# Fitting an antibody to the charged helices of a phage tail assembly protein

This site on a phage tail assembly protein from Enterobacterales poses a problem of mixed chemistry. Its helices display lysines and arginine alongside acidic and nonpolar side chains, so an antibody Fv must accommodate both charged and oily groups while paying to displace water.

Target sequence: MQFTETGTLAYGVQHNGVIHRDFEIRLQTVGDEIEVVAEVGSDIVDANFTVHLLARTLLRLGSIPAEEITPELLKDNLIYEDYTALLKAGRGAKKKLMDMKNGSETTDSTASSSASSDSLKPTSDA

Starting Fv: VH: EVQLLESGGGLVQPGGSLRLSCAASGFTFSSDGMSWVRQAPGKGLEWVSAISATQLLIYYADSVKGRFTISRDNSKNTLYLQMNSLRAEDTAVYYCAKDRLDLDYWGQGTLVTVSS VL: DIQMTQSPSSLSASVGDRVTITCRASQSVAASLNWYQQKPGKAPKLLIYAADRLESGVPSRFSGSGSGTDFTLTISSLQPEDFATYYCQQVDDRKNQTFGQGTKVEIK

Predicted starting complex, target first:
């Protein structure tokens, strides 16, 4: 959950008379695709499919309650330029993941061996 | 580092079949989509097929639908392209590529020649 | 199908020149456009994704711009290693992710 991108929408999304522009978006996971396919099917890969993915990956949009960041809200209120900005931001989160993998690639062998075999250390930080 | 290595190309007669493989390493294969792209000699790039990490989203170019089948084995980190009913116009270098709406890593390609 | 038309088909330029390649889509692809470089006998290499974002490890002399139907790849100061063919690709229509026909850049 550490791979996010933040930004500010050009036009913003209106919710209850307030325009919300600040966002944080995370990288799509395989679970997101599974759930969206269950909701809209696999034969429709268009803006509607993409908006369902965005609704799942938008962690924050202004002060809109998280449960109210829905595909319907986005479909009804998201201007094309802002839709494009969110897609770019999701691609930016991927770049942060790639940078992190480059760093962890140098330590990967030590990280994989340390987590499970040290059950006897009561003072080890969790 | 990400590495992709295609194999299975060769010379085949029209109407024949080939199966291409792409061995992947250096990334979490089961978390990324994959594509096949081909390039006829002296010509440009042509997207052929794509498959999502979950295998729930699979797409084909119209020129290969019904004849080619993309698949993957996430336990073996391997992508496949089964090519049936091959035609002369399928002659090309076939590349596999790692795909998250951009093709950020490509293999070296494998040549398929369809000729009498 | 979304058709992608690149212009010019080929060009010759000198080291140090500013080079501009355009890509036009037959319908809007938003910013879902990538640019690739391919040298003879080699696989393509991603340069630009999402119309204007530079891929990691790509020199900063490369830049992309545009949205909708009109896109541009710019090389601010051409280098000898930039001799290659360049392709745009739209990925807005995930069911048929078309490439442009390519632009060959030759160094005089």
């Amino acid at each position: 959950m550490q791979f996010t991108e933040t930004g500010t929408l050009a036009y913003g999304v209106q919710h209850n008379g307030v325009i919300h522009r600040d966002f944080e978006i995370r990288l799509q996971t395989v679970g997101d695709e599974i759930e969206v396919v269950a909701e809209v099917g696999s034969d429709i890969v268009d803006a509607n499919f993409t908006v369902h993915l965005l609704a799942r990956t938008l962690l924050r949009l202004g002060s809109i309650p998280a449960e109210e960041i829905t595909p319907e809200l986005l479909k009804d209120n998201l201007i094309y330029e802002d839709y494009t900005a969110l897609l770019k931001a999701g691609r930016g989160a991927k770049k942060k993941l790639m940078d992190m993998k480059n760093g962890s690639e140098t330590t990967d062998s030590t990280a994989s061996s340390s987590a499970s075999s040290d059950s006897l250390k009561p003072t080890s930080d969790a | 580092e990400v590495q992709l290595l295609e194999s299975g190309g060769g010379l085949v007669q029209p109407g024949g079949s080939l199966r291409l493989s792409c061995a992947a390493s250096g990334f979490t294969f089961s978390s990324d989509g994959m594509s096949w792209v081909r390039q006829a000699p002296g010509k440009g790039l042509e997207w052929v097929s794509a498959i999502s990490a979950t295998q729930l989203l699979i797409y084909y170019a119209d020129s290969v639908k019904g004849r080619f089948t993309i698949s993957r084995d996430n336990s073996k980190n391997t992508l496949y392209l089964q090519m049936n009913s091959l035609r002369a116009e399928d002659t090309a270098v076939y590349y596999c590529a790692k795909d998250r709406l951009d093709l950020d890593y490509w293999g070296q390609g494998t040549l398929v020649t369809v000729s009498s | 199908d979304i058709q992608m038309t690149q212009s010019p088909s080929s060009l010759s330029a000198s080291v140090g020149d500013r080079v501009t390649i355009t890509c036009r889509a037959s319908q809007s692809v938003a910013a879902s456009l990538n640019w690739y470089q391919q040298k003879p006998g080699k696989a393509p290499k991603l340069l630009i994704y999402a119309a204007d974002r530079l891929e990691s490890g790509v020199p900063s002399r490369f830049s992309g711009s545009g949205s909708g139907t009109d896109f541009t790849l710019t090389i601010s100061s051409l280098q000898p290693e930039d001799f290659a063919t360049y392709y745009c690709q739209q990925v807005d229509d995930r069911k048929n992710q078309t490439f442009g026909q390519g632009t060959k850049v030759e160094i005089k």

All structures and binding changes described here are computed predictions, not experimental observations. Numbering runs sequentially along each chain, without an antibody numbering scheme. Antibody residues are marked VH or VL, and unmarked residues belong to the target.

## The lysine- and arginine-rich helix

Round 1 makes VL S32N in CDR-L1, which scores above the starting design. The serine only grazes the target's Leu87, while the longer asparagine also brushes Arg91. Such light contacts explain little, and the pose shifts too. The substitution is carried forward.

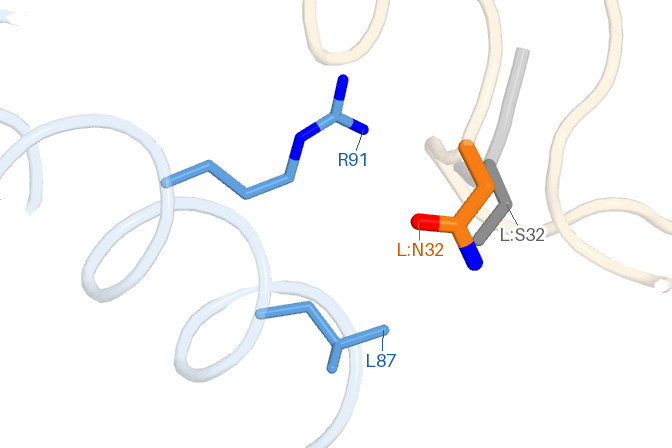
VL S32N beside target Leu87 and Arg91, with the old side chain gray, the new one orange and target residues blue. Throughout, dashed lines are the polar contacts of just the one model drawn; the description keeps to bonds found in a majority of the models.

Round 2 combines VH D104Y, VH Y105M and VL S56A, and scores far below the best design so far. The original side chains provide a salt bridge to Lys95 and hydrogen bonds to Asn102 and Asp99, respectively. Losing these polar pairings may be the cause, but the variant has no reliable pose to inspect.

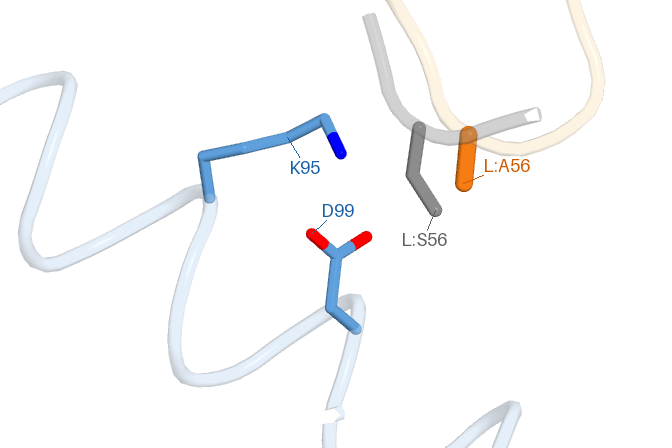
VL S56A with target Lys95 and Asp99.

## The Glu33 patch and the surrounding loops

VH T54S, in round 3, is predicted to destabilize the complex. This CDR-H2 threonine hydrogen-bonds to Glu33 and rests against Val30 and Ile34. Serine keeps the bond but lacks the methyl group, and the nonpolar contacts disappear as the pose shifts. Lost packing is a plausible cost in this setting.

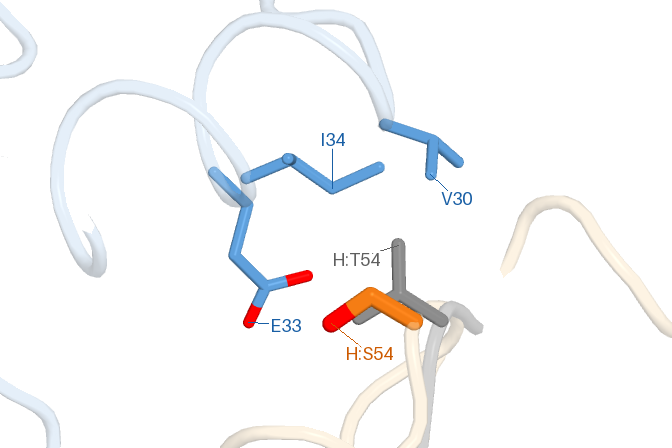
VH T54S near target Val30, Glu33 and Ile34.

Round 4 repeats VH T54S together with VH R100P and VL A30V, and scores above the best design so far. VH Ser54 again retains only its bond to Glu33. Proline in CDR-H3 makes no lasting contact, but removes an arginine that lay against the similarly charged Lys94. VL Val30 gives up a backbone hydrogen bond to Tyr80 and spreads across Tyr80, Tyr83 and Thr84.

Elsewhere, VH Asp99 gains a salt bridge to Lys94 and VL Asn32 a hydrogen bond to Arg91, while VH Asp102 loses its bridge to Lys95. Reduced repulsion and broader packing may outweigh the serine's cost, though their shares cannot be separated. All three substitutions are kept.

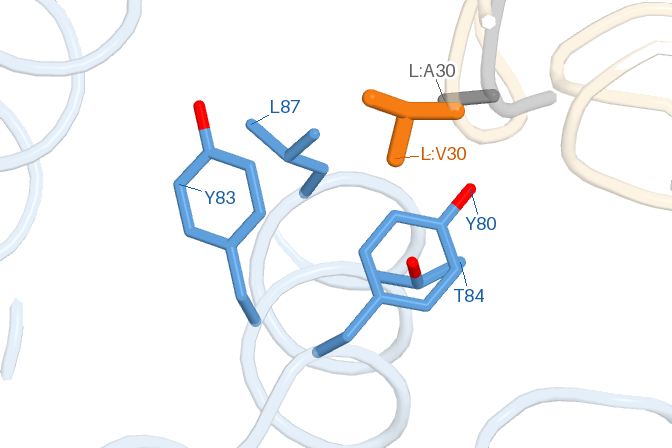
VL A30V among target Tyr80, Tyr83, Thr84 and Leu87.

In round 5, VH D32S, VH Y59F and VH D102W are predicted to destabilize the complex greatly. The two aspartates had paired with Lys94 and Arg91, and the tyrosine had leaned on Val45. Removing two negative charges opposite a basic helix is a likely liability, although the new pose is too uncertain to confirm this.

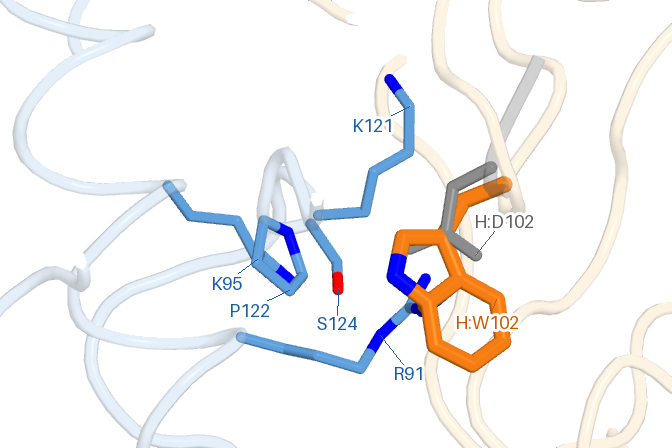
VH D102W with target Arg91, Lys95, Lys121, Pro122 and Ser124.

Round 6 makes VH S52G, which scores far above the best design so far and replaces it. The serine's hydrogen bond to Glu33 is lost, and glycine hardly touches that residue. However, nearby VH Ser54 now packs against Glu33 and Ile34. VL Asn32 also settles onto Leu87, while VL Asn34 loses a bond to Arg91. Glycine's small size or flexibility may let CDR-H2 seat better, which could be worth more than one hydrogen bond.

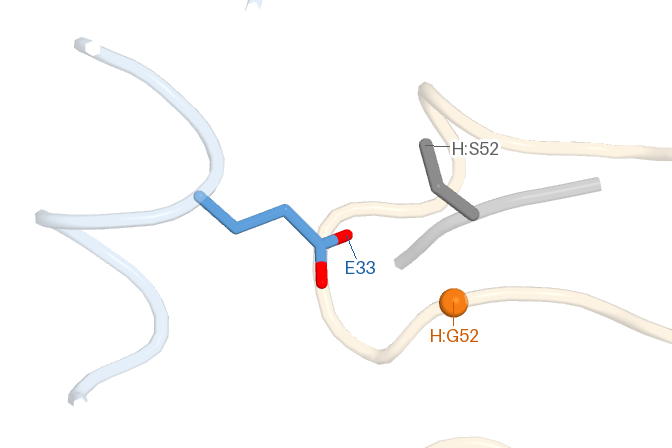
VH S52G next to target Glu33.

## Around Lys88 and Met98

With VH F27Y, VH Y105F and VL D52H, round 7 scores far below the best design so far. VH Phe27 had no persistent target contact, VH Tyr105 touched Met98 and hydrogen-bonded to Asn102, and VL Asp52 paired with Lys88. The substitutions remove the hydroxyl and carboxylate behind those polar links, but without a dependable pose, blame remains uncertain.

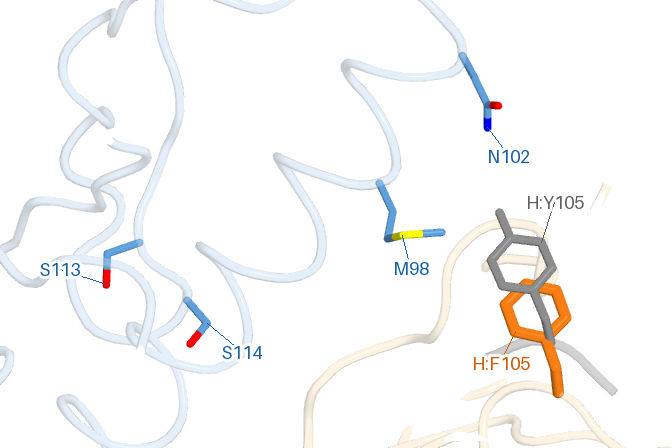
VH Y105F with target Met98, Asn102, Ser113 and Ser114.

Round 8 introduces VL A50L in CDR-L2, and the predicted result is a much less stable complex. Alanine touches Lys88, whereas leucine reaches Leu87 and Arg91 as well. Yet VL Asn32 loses its packing on Leu87, and salt bridges break between VL Arg53 and Glu5 and between VL Lys95 and Asp43. VL Arg94 gains contacts with Asp46, but VL Asp93 also approaches that like charge. The extra bulk seems to disturb the wider fit.

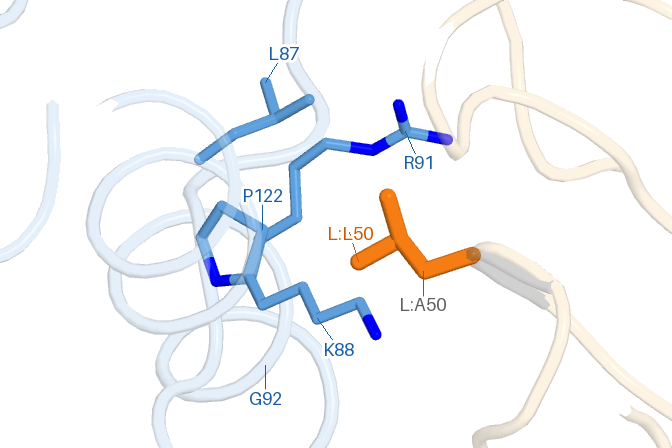
VL A50L with target Leu87, Lys88, Arg91, Gly92 and Pro122, the old binder overlaid on the new pose.

## CDR-H1 and Lys94

VH S31N, in round 9, scores about level with the best design so far and is not adopted. Both side chains merely skim Val30, consistent with a position that contributes little.

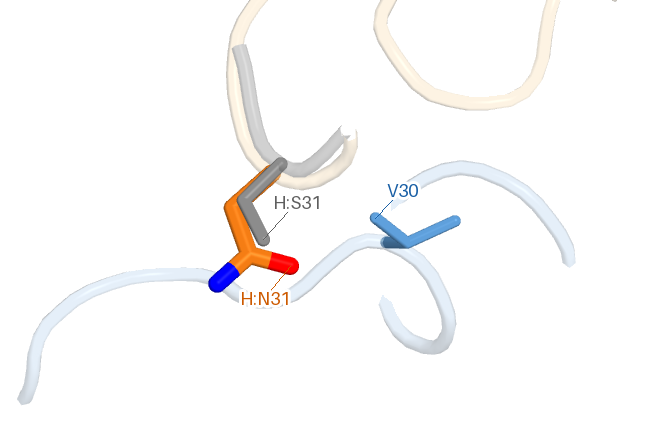
VH S31N beside target Val30.

Round 10 brings together VH S30I, VH D32W and VL Y49W, scoring far below the best design so far. VH position 30 still only grazes Val30, and the VL framework tryptophan covers Arg91, Gly92 and Lys95 as tyrosine did. VH Trp32 trades a salt bridge to Lys94 for packing on Lys94, Leu97 and Met98. VH Tyr59 loses a hydrogen bond to the Ser42 backbone, and CDR-L1 loses packing on Tyr83 and Leu87. The added nonpolar surface apparently fails to compensate.

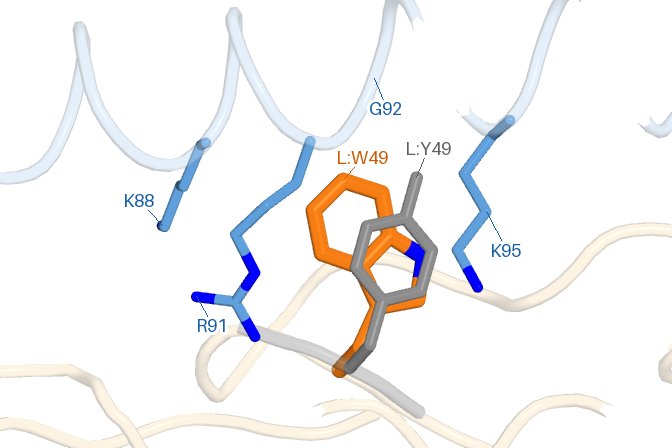
VL Y49W with target Lys88, Arg91, Gly92 and Lys95.

In round 11, VH D32N alone is predicted to destabilize the complex strongly. Asparagine has nearly the shape of aspartate and still hydrogen-bonds to Lys94, but cannot form the salt bridge. This close comparison suggests that the charge itself matters, in keeping with the other replacements here.

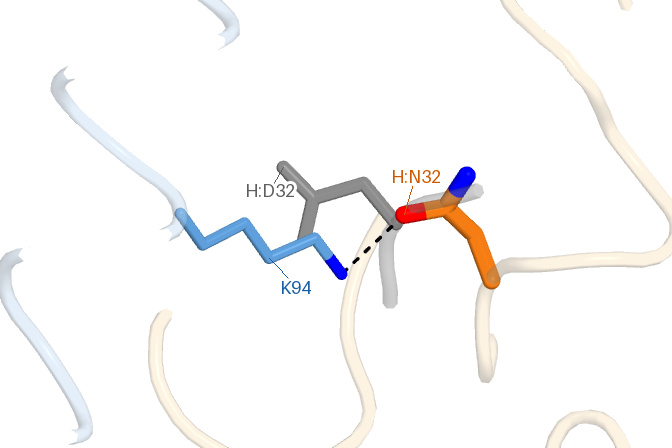
VH D32N facing target Lys94.

## The contacts along CDR-H2 and the VL loops

Round 12 makes VH A53S and scores far below the best design so far. Alanine lightly touches Val30 and Glu33, while serine adds a hydrogen bond to Glu33. The contacts do not explain the drop, though stripping water from the hydroxyl could cost more than the bond returns.

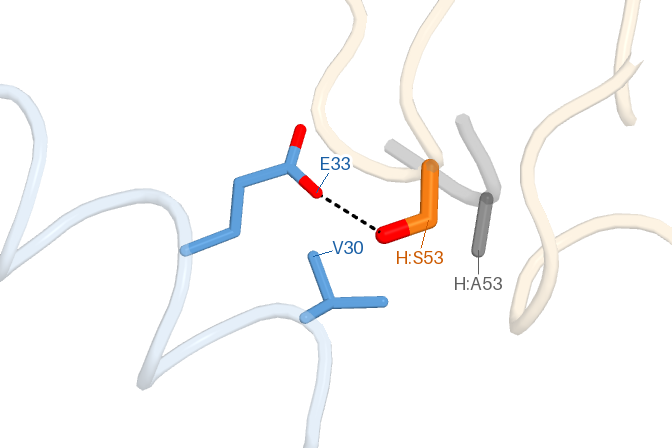
VH A53S near target Val30 and Glu33.

A large predicted destabilization follows VH G26P, VH D32S and VH A53G in round 13. VH position 26 has no stable target contact either way, and VH Gly53 keeps alanine's faint ones. VH Ser32 lets go of Lys94, VH Ser54 stops packing on Glu33, and VL Lys95 loses its bridge to Asp43. The missing charge is again a suspect, but proline and glycine could also alter the loops.

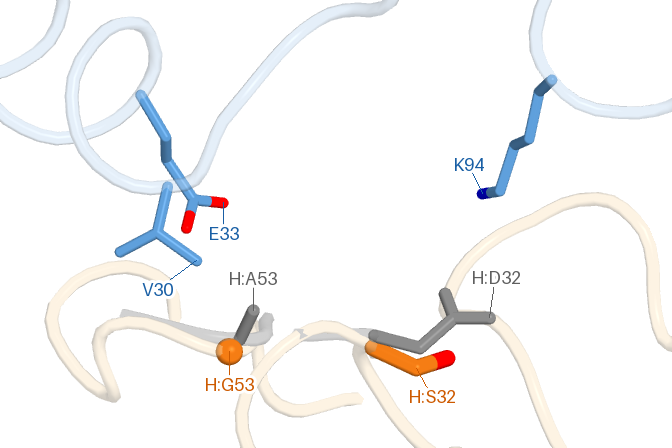
VH A53G and VH D32S with target Val30, Glu33 and Lys94.

Round 14 applies VL V30A, VL E55D and VL K95R, which score far below the best design so far. Alanine recovers the backbone bond to Tyr80 but surrenders Tyr83 and Thr84. Aspartate keeps the salt bridge to the target's Lys95 without glutamate's packing. VL Arg95 only brushes the target loop where lysine bonded to Asp43 and the Ile44 backbone. The pose shifts, costing VH Tyr59 its bond to Ser42 and VL Asn32 its packing on Leu87. Preserving charge does not guarantee the same fit, although no single substitution can be blamed.

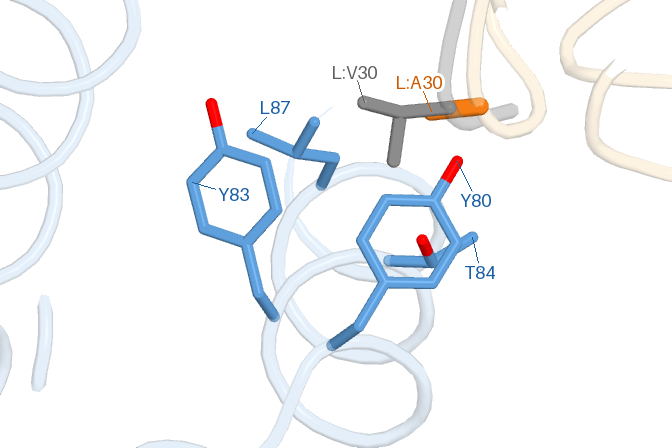
VL V30A with target Tyr80, Tyr83, Thr84 and Leu87.

## The whole interface

The best design overall comes from round 6 and carries VH S52G, T54S and R100P with VL A30V and S32N. It scores far above the start, with a confidently predicted interface.

Final Fv: VH: EVQLLESGGGLVQPGGSLRLSCAASGFTFSSDGMSWVRQAPGKGLEWVSAIGASQLLIYYADSVKGRFTISRDNSKNTLYLQMNSLRAEDTAVYYCAKDPLDLDYWGQGTLVTVSS VL: DIQMTQSPSSLSASVGDRVTITCRASQSVVANLNWYQQKPGKAPKLLIYAADRLESGVPSRFSGSGSGTDFTLTISSLQPEDFATYYCQQVDDRKNQTFGQGTKVEIK

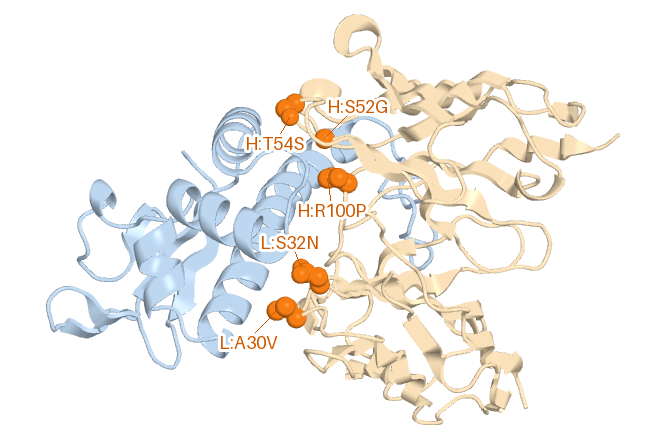
The final complex, target pale blue and binder pale orange, with side chains that differ from the start as orange spheres.

The predictions favor acidic partners along the target's basic helix, most clearly VH Asp32 opposite Lys94. VH Asp99 joins it there, VH Asp102 meets Arg91, VH Asp104 and VL Glu55 meet Lys95, and VL Asp52 meets Lys88. The target's acidic loop region takes the opposite charge, from VL Arg94 and VL Lys95.

Nonpolar contacts come from VH Leu56 and VH Leu57 around Val37, and from VL Val30 on Tyr80 and Tyr83. Small residues are favored at close approaches: glycine at VH 52 and alanine at VH 53 and VL 50. The predictions argue against neutralizing VH Asp32, enlarging VL Ala50 or adding a hydroxyl at VH 53, and more tentatively against a positive charge at VH 100. An added contact appears worthwhile only when the surrounding interface keeps its fit.